# Reshaping a minibinder for an IclR-type helix-turn-helix protein

The starting design was a helical minibinder of 77 residues, and modelling could not say with confidence how it sat on its target. That target was an HTH iclR-type domain-containing protein from Microbacteriaceae, of which the sequence here may represent a single domain.

Target sequence: MTHESHFVDADSWVAAVDHVVGHPAARPILDETGMEPGTLLAVARVEAVRADAGGIALLSHEQLAECTGLPRATVLRARLALIELGLEHLATAPGAPGTIRRLLCLHCATA

Starting binder: MTKEELRAFLTPEAVVTVQMALEVGDENLAEKAFTRIMRDHNPEFRAYAERQAKKLGISPLEFYKRAFQVLLEIIRA

All structures and binding effects described here came from computation, not from experiment. Each variant carried one or more swaps in the binder and was compared with the baseline, meaning the best design up to that point.

## The binder's second and third helices

Glu13Met + Leu29Arg + Arg36Lys ranked worse than the starting design. The variant removed a negative charge from helix 2, while in helix 3 it replaced a hydrophobic side chain with a positive one and exchanged one basic residue for another. Neither design had a reliable placement on the target, so no contact could explain the decline.

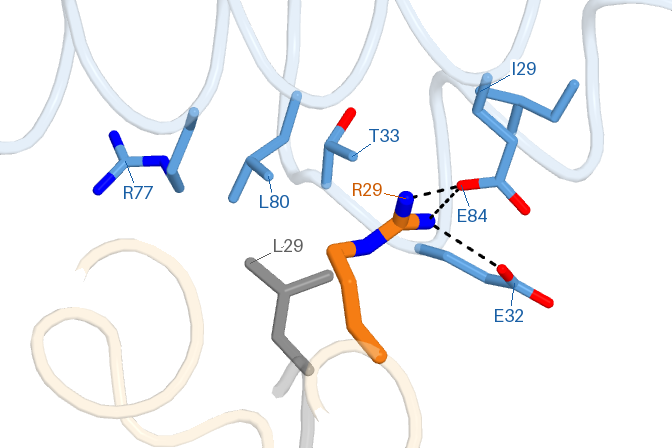
The Leu29Arg swap is shown with the old side chain in gray, the new one in orange and target residues, including Thr33, Arg77 and Leu80, in blue. Here and below, any dashes link polar atoms that lie close in one sampled model; the text counts only contacts that most of the models share.

Lys32Arg left predicted binding about the same. This helix 3 swap kept the positive charge but spread it over a broader, flat guanidinium group. The binder's position remained uncertain, and the swap was not kept.

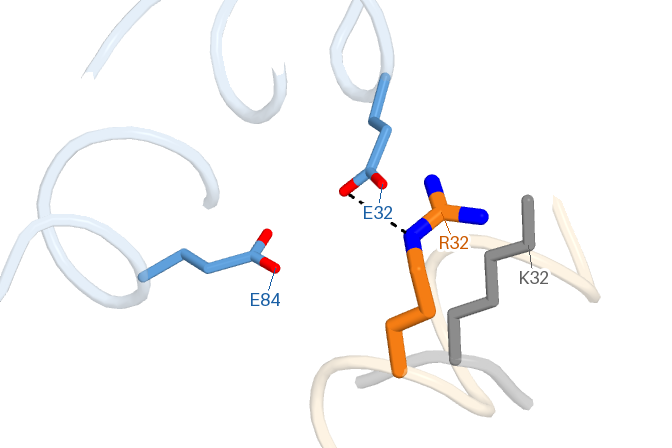
Lys32Arg is shown with target residues Glu32 and Glu84.

Glu13Ile + Glu23Ile + Lys32Asn was computed to be unfavorable. Two acidic residues in helix 2 became hydrophobic, and the helix 3 lysine became a short, neutral amide. Added hydrophobic surface generally helps only when it meets a matching surface, and no dependable binding arrangement emerged here.

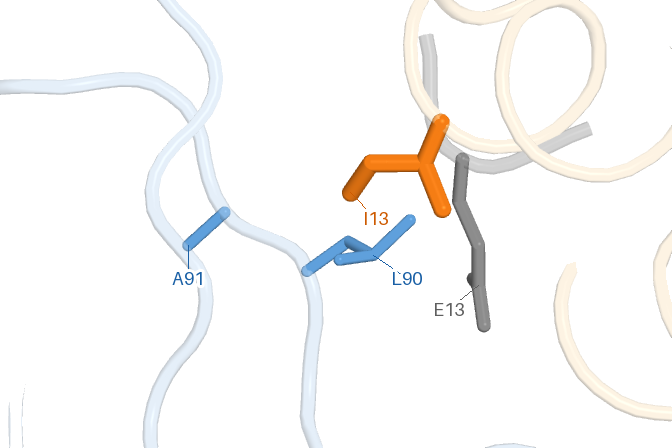
Glu13Ile is shown with Leu90 and Ala91 of the target.

Lys32Gln was expected to reduce affinity. Glutamine preserves much of lysine's reach but none of its charge. Since arginine had been tolerated, a positive charge at position 32 may have been useful in this design, although there were no trustworthy contacts to support that inference.

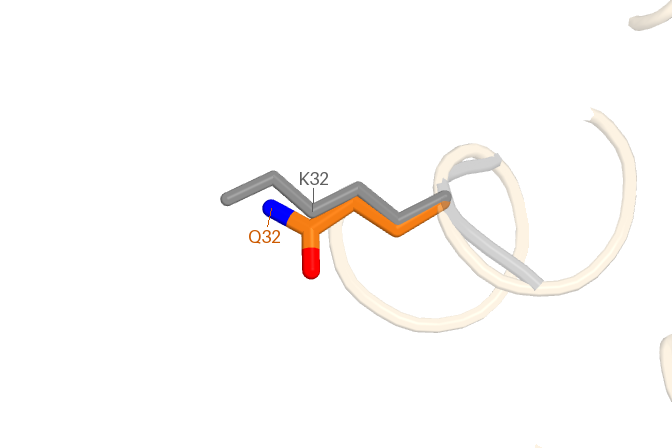
Lys32Gln is shown with the old binder laid onto the new pose and no target residue near enough to draw.

With Arg36Tyr, predicted binding was weaker. A flexible, positively charged side chain in helix 3 gave way to a neutral aromatic ring. Either the lost charge or the new shape could have mattered, and the uncertain models did not distinguish between them.

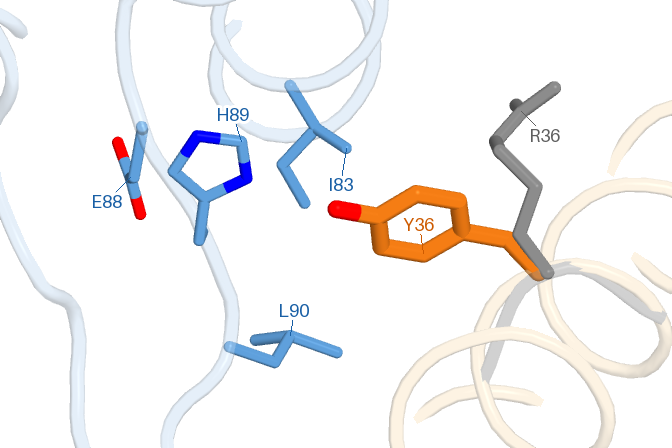
Arg36Tyr is shown with target residues Ile83, Glu88, His89 and Leu90, with the old binder superposed on the new pose.

Pro12Ser + Met20Phe + Lys32Asn ranked below the baseline. Helix 2 lost a backbone-constraining proline and traded a pliable methionine for a rigid ring, while position 32 again lost its charge. The binder still had no settled position, and the effects of the three swaps could not be separated.

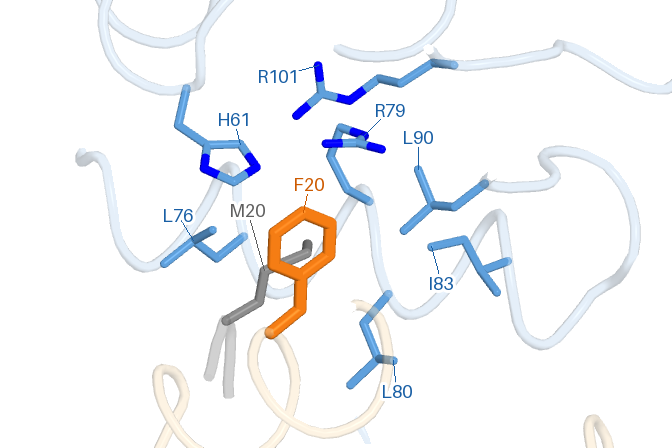
Met20Phe is shown among target residues including His61, Leu76, Arg79, Leu80 and Ile83.

The variant Ala21Ile + Asp26Gln + Arg36Ala was expected to be a weaker binder. It added bulk to helix 2, neutralized an acid in the following loop and cut the helix 3 arginine back to a methyl group. The complex was again too uncertain to offer a structural explanation.

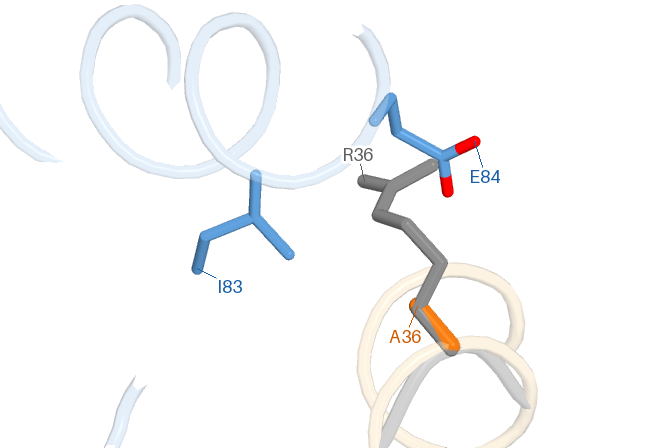
Arg36Ala is shown with target residues Ile83 and Glu84, with the old binder overlaid on the new pose.

Ala21Ile alone was also computed to be unfavorable. Alanine is small and well suited to a helix, whereas isoleucine branches close to the backbone and needs more room. Crowding within helix 2 was one possible cause, but no credible pose was available to check it.

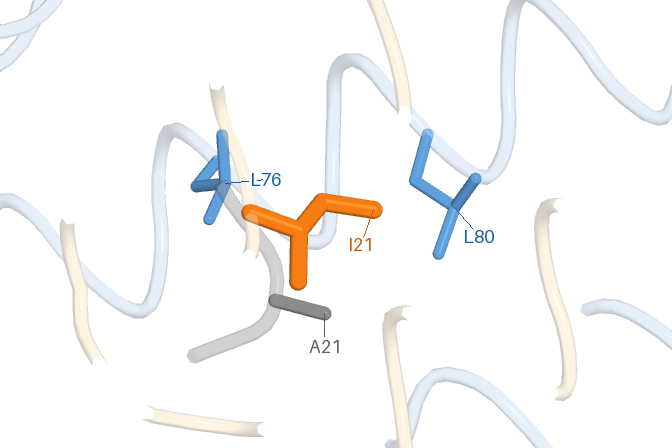
Ala21Ile is shown with Leu76 and Leu80 of the target.

Arg36Leu ranked worse as well, and its placement stayed unresolved. Tyrosine and leucine had now each been unfavorable alone at this position, as had lysine and alanine within combinations. That pattern suggested that arginine itself was useful. The starting design remained the baseline.

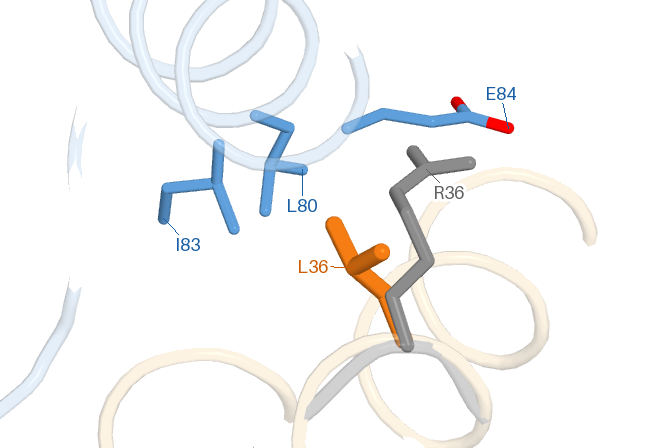
Arg36Leu is shown with target residues Leu80, Ile83 and Glu84, with the old binder aligned to the new pose.

## The end of helix 2 and the start of helix 3

Val24Ile was expected to enhance affinity greatly, and it became the baseline. With valine, the binder had lacked a well-defined position. With isoleucine, it adopted a confident pose in which Ile24, in helix 2, rested against Leu76 and Arg77 on a target helix.

Isoleucine is only one methylene group larger than valine and has the same branching near the backbone. The extra reach plausibly let it meet the target's leucine and the hydrocarbon stem of the neighboring arginine. Because the swap came alone, the gain could be assigned to it.

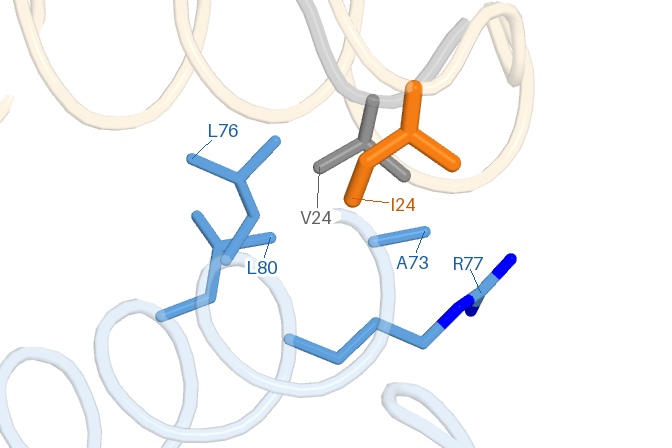
Val24Ile is shown with target residues Ala73, Leu76, Arg77 and Leu80.

Ala21Leu + Glu23Asp + Ile24Lys ranked far worse than this new baseline. Beforehand, binder Ala21 had only grazed target Leu80, binder Glu23 had formed a salt bridge with target Arg72 while leaning on Leu76, and binder Ile24 had lain against target Leu76 and Arg77. Afterward, the binder could no longer be placed reliably.

Each swap had a possible cost. Lysine brought a positive charge toward target Arg77, aspartate shortened the reach toward target Arg72, and leucine enlarged a position where isoleucine had already been unfavorable. The variant did not reveal which mattered most.

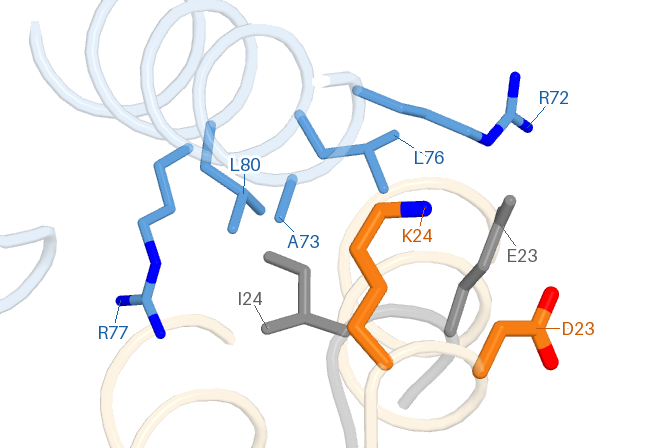
Ile24Lys and Glu23Asp are shown on the earlier design's pose, with target residues including Arg72, Leu76 and Arg77.

Predicted binding was much weaker with Leu29Tyr. In the baseline, this helix 3 leucine had nestled against target Thr33 and Leu80, but with tyrosine the defined pose was lost. The site probably suited a compact aliphatic side chain better than a long ring with a polar tip. Leucine was retained.

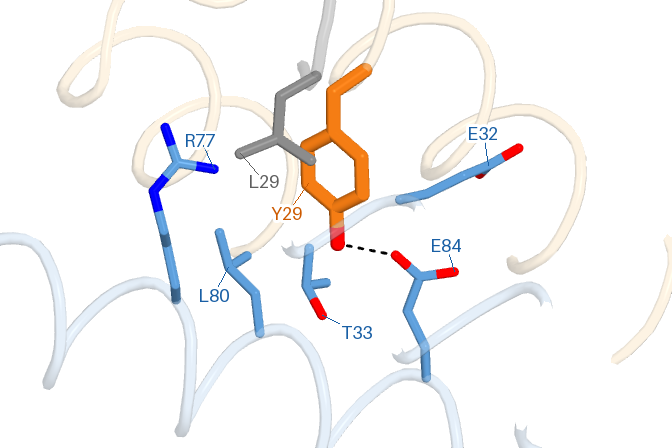
Leu29Tyr is shown with target residues Glu32, Thr33, Arg77, Leu80 and Glu84.

## The framework behind the binding face

Arg7Lys + Ile58Val + Leu71Asn ranked far better, and all three swaps joined Ile24 in the baseline. They lay in helix 1, a loop and helix 5, respectively, and none of these positions touched the target consistently before or after. Elsewhere, binder Met20 lost its contact with target His61.

The contacts did not explain the gain. The swaps may have altered how the binder's fold supported its binding helices, but that was conjecture, and no single one could be credited.

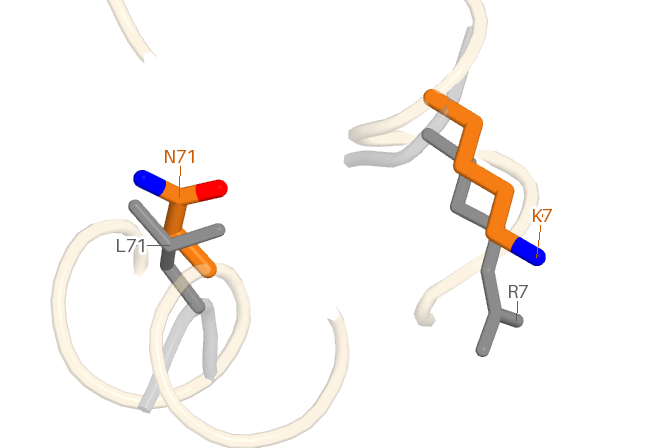
Arg7Lys and Leu71Asn are shown with no target residue close enough to be drawn.

## Across the binding face

Lys32Arg, now made on the updated baseline, was computed to be strongly unfavorable. The binder's lysine had lain against target Glu32, and arginine kept that contact while adding a salt bridge to the same residue. The contacts therefore did not account for the drop.

This variant illustrated two cautions. An added salt bridge did not guarantee a better design, and a swap that had been neutral in the starting sequence behaved very differently in another background. Lys32 stayed.

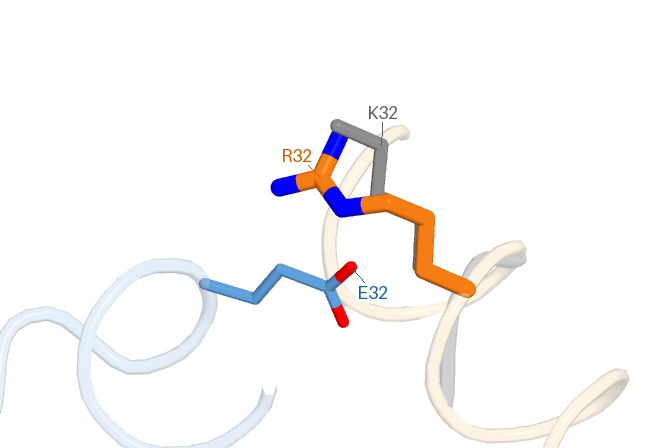
The binder's Lys32Arg swap is shown with Glu32 of the target.

Phe9Tyr + Val16Asn + Glu31Gln was expected to reduce affinity sharply. Binder positions 9, in helix 1, and 31, in helix 3, had no persistent target contact in either design. Position 16, in helix 2, touched target Leu90 as both valine and asparagine. Nearby, however, binder Pro12 lost its packing against target Leu90 and Ile100, and binder Glu13 lost its hydrogen bond to the backbone of that leucine. Binder Met20 gained a contact with target Ile83.

A polar amide is a poor partner for a leucine side chain, so Asn16 may have loosened this end of helix 2 from the target's strands. Indirect effects of the other two swaps could not be excluded, and none of the three was kept.

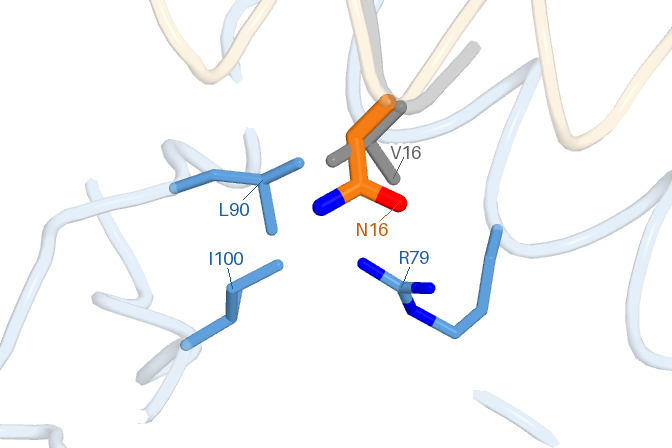
Val16Asn is shown with target residues Arg79, Leu90 and Ile100.

Glu23Pro + Asp26Met + Ile37Leu was expected to be a far weaker binder. In the baseline, binder Glu23 had paired with target Arg72 and touched Leu76, while Asp26 in the binder's loop had paired with target Arg77. Binder Ile37, in helix 3, had sat against target Ile83 and Glu84. The variant had no reliable pose.

Removing both acids took away the partners of two target arginines. Proline also lacks the backbone hydrogen needed for regular helical bonding and may have distorted helix 2, while leucine changed the packing shape at position 37. Any of these could have contributed, and the baseline was unchanged.

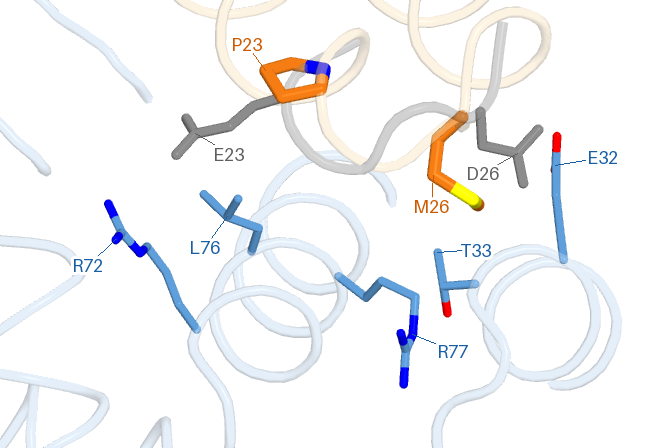
Asp26Met and Glu23Pro are shown with target residues including Arg72, Leu76 and Arg77.

## The whole interface

The best design overall carried Arg7Lys + Val24Ile + Ile58Val + Leu71Asn. It ranked far better than the start and had a confidently predicted interface, formed by helices 2 and 3 and the loop between them.

Final binder: MTKEELKAFLTPEAVVTVQMALEIGDENLAEKAFTRIMRDHNPEFRAYAERQAKKLGVSPLEFYKRAFQVNLEIIRA

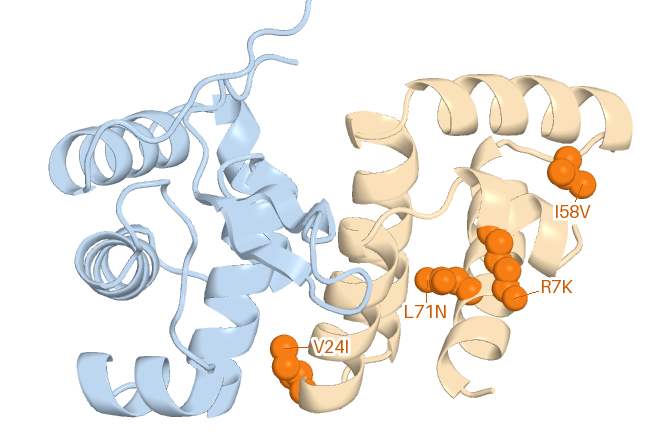
The final complex is shown with the target in pale blue, the binder in pale orange and the side chains that differ from the start as orange spheres.

The predictions favored a hydrophobic center laid along the target helix bearing Leu76, Leu80 and Ile83. Binder Ile24 had the clearest support, and Thr17, Met20, Leu29 and Ile37 completed that surface. At one edge, binder Pro12 and Val16 supplied nonpolar cover for target Leu90, with the proline also reaching Ile100. Binder Glu13 added hydrogen bonds to target His89 and the backbone of Leu90.

Around that center, the favored design matched the target's charges. Binder Glu23 and Asp26 met target Arg72 and Arg77, respectively, and binder Arg36 bridged target Glu32 and Glu84. Binder Lys32 lay against target Glu32, and binder His41 hydrogen-bonded to the backbone of target Glu84. Many of these roles rested on the model or on combined swaps, so they were less certain than the preferences shown by single swaps.

The single swaps to avoid were tyrosine at binder position 29, isoleucine at 21, tyrosine or leucine at 36, and glutamine or, in the final background, arginine at 32. Combinations that made positions 16 or 24 polar, or removed the acids at 23 and 26, were also disfavored. Overall, the predictions favored isoleucine at 24, leucine at 29, acids facing the target's arginines and arginine at 36, with Lys7, Val58 and Asn71 kept together as a set.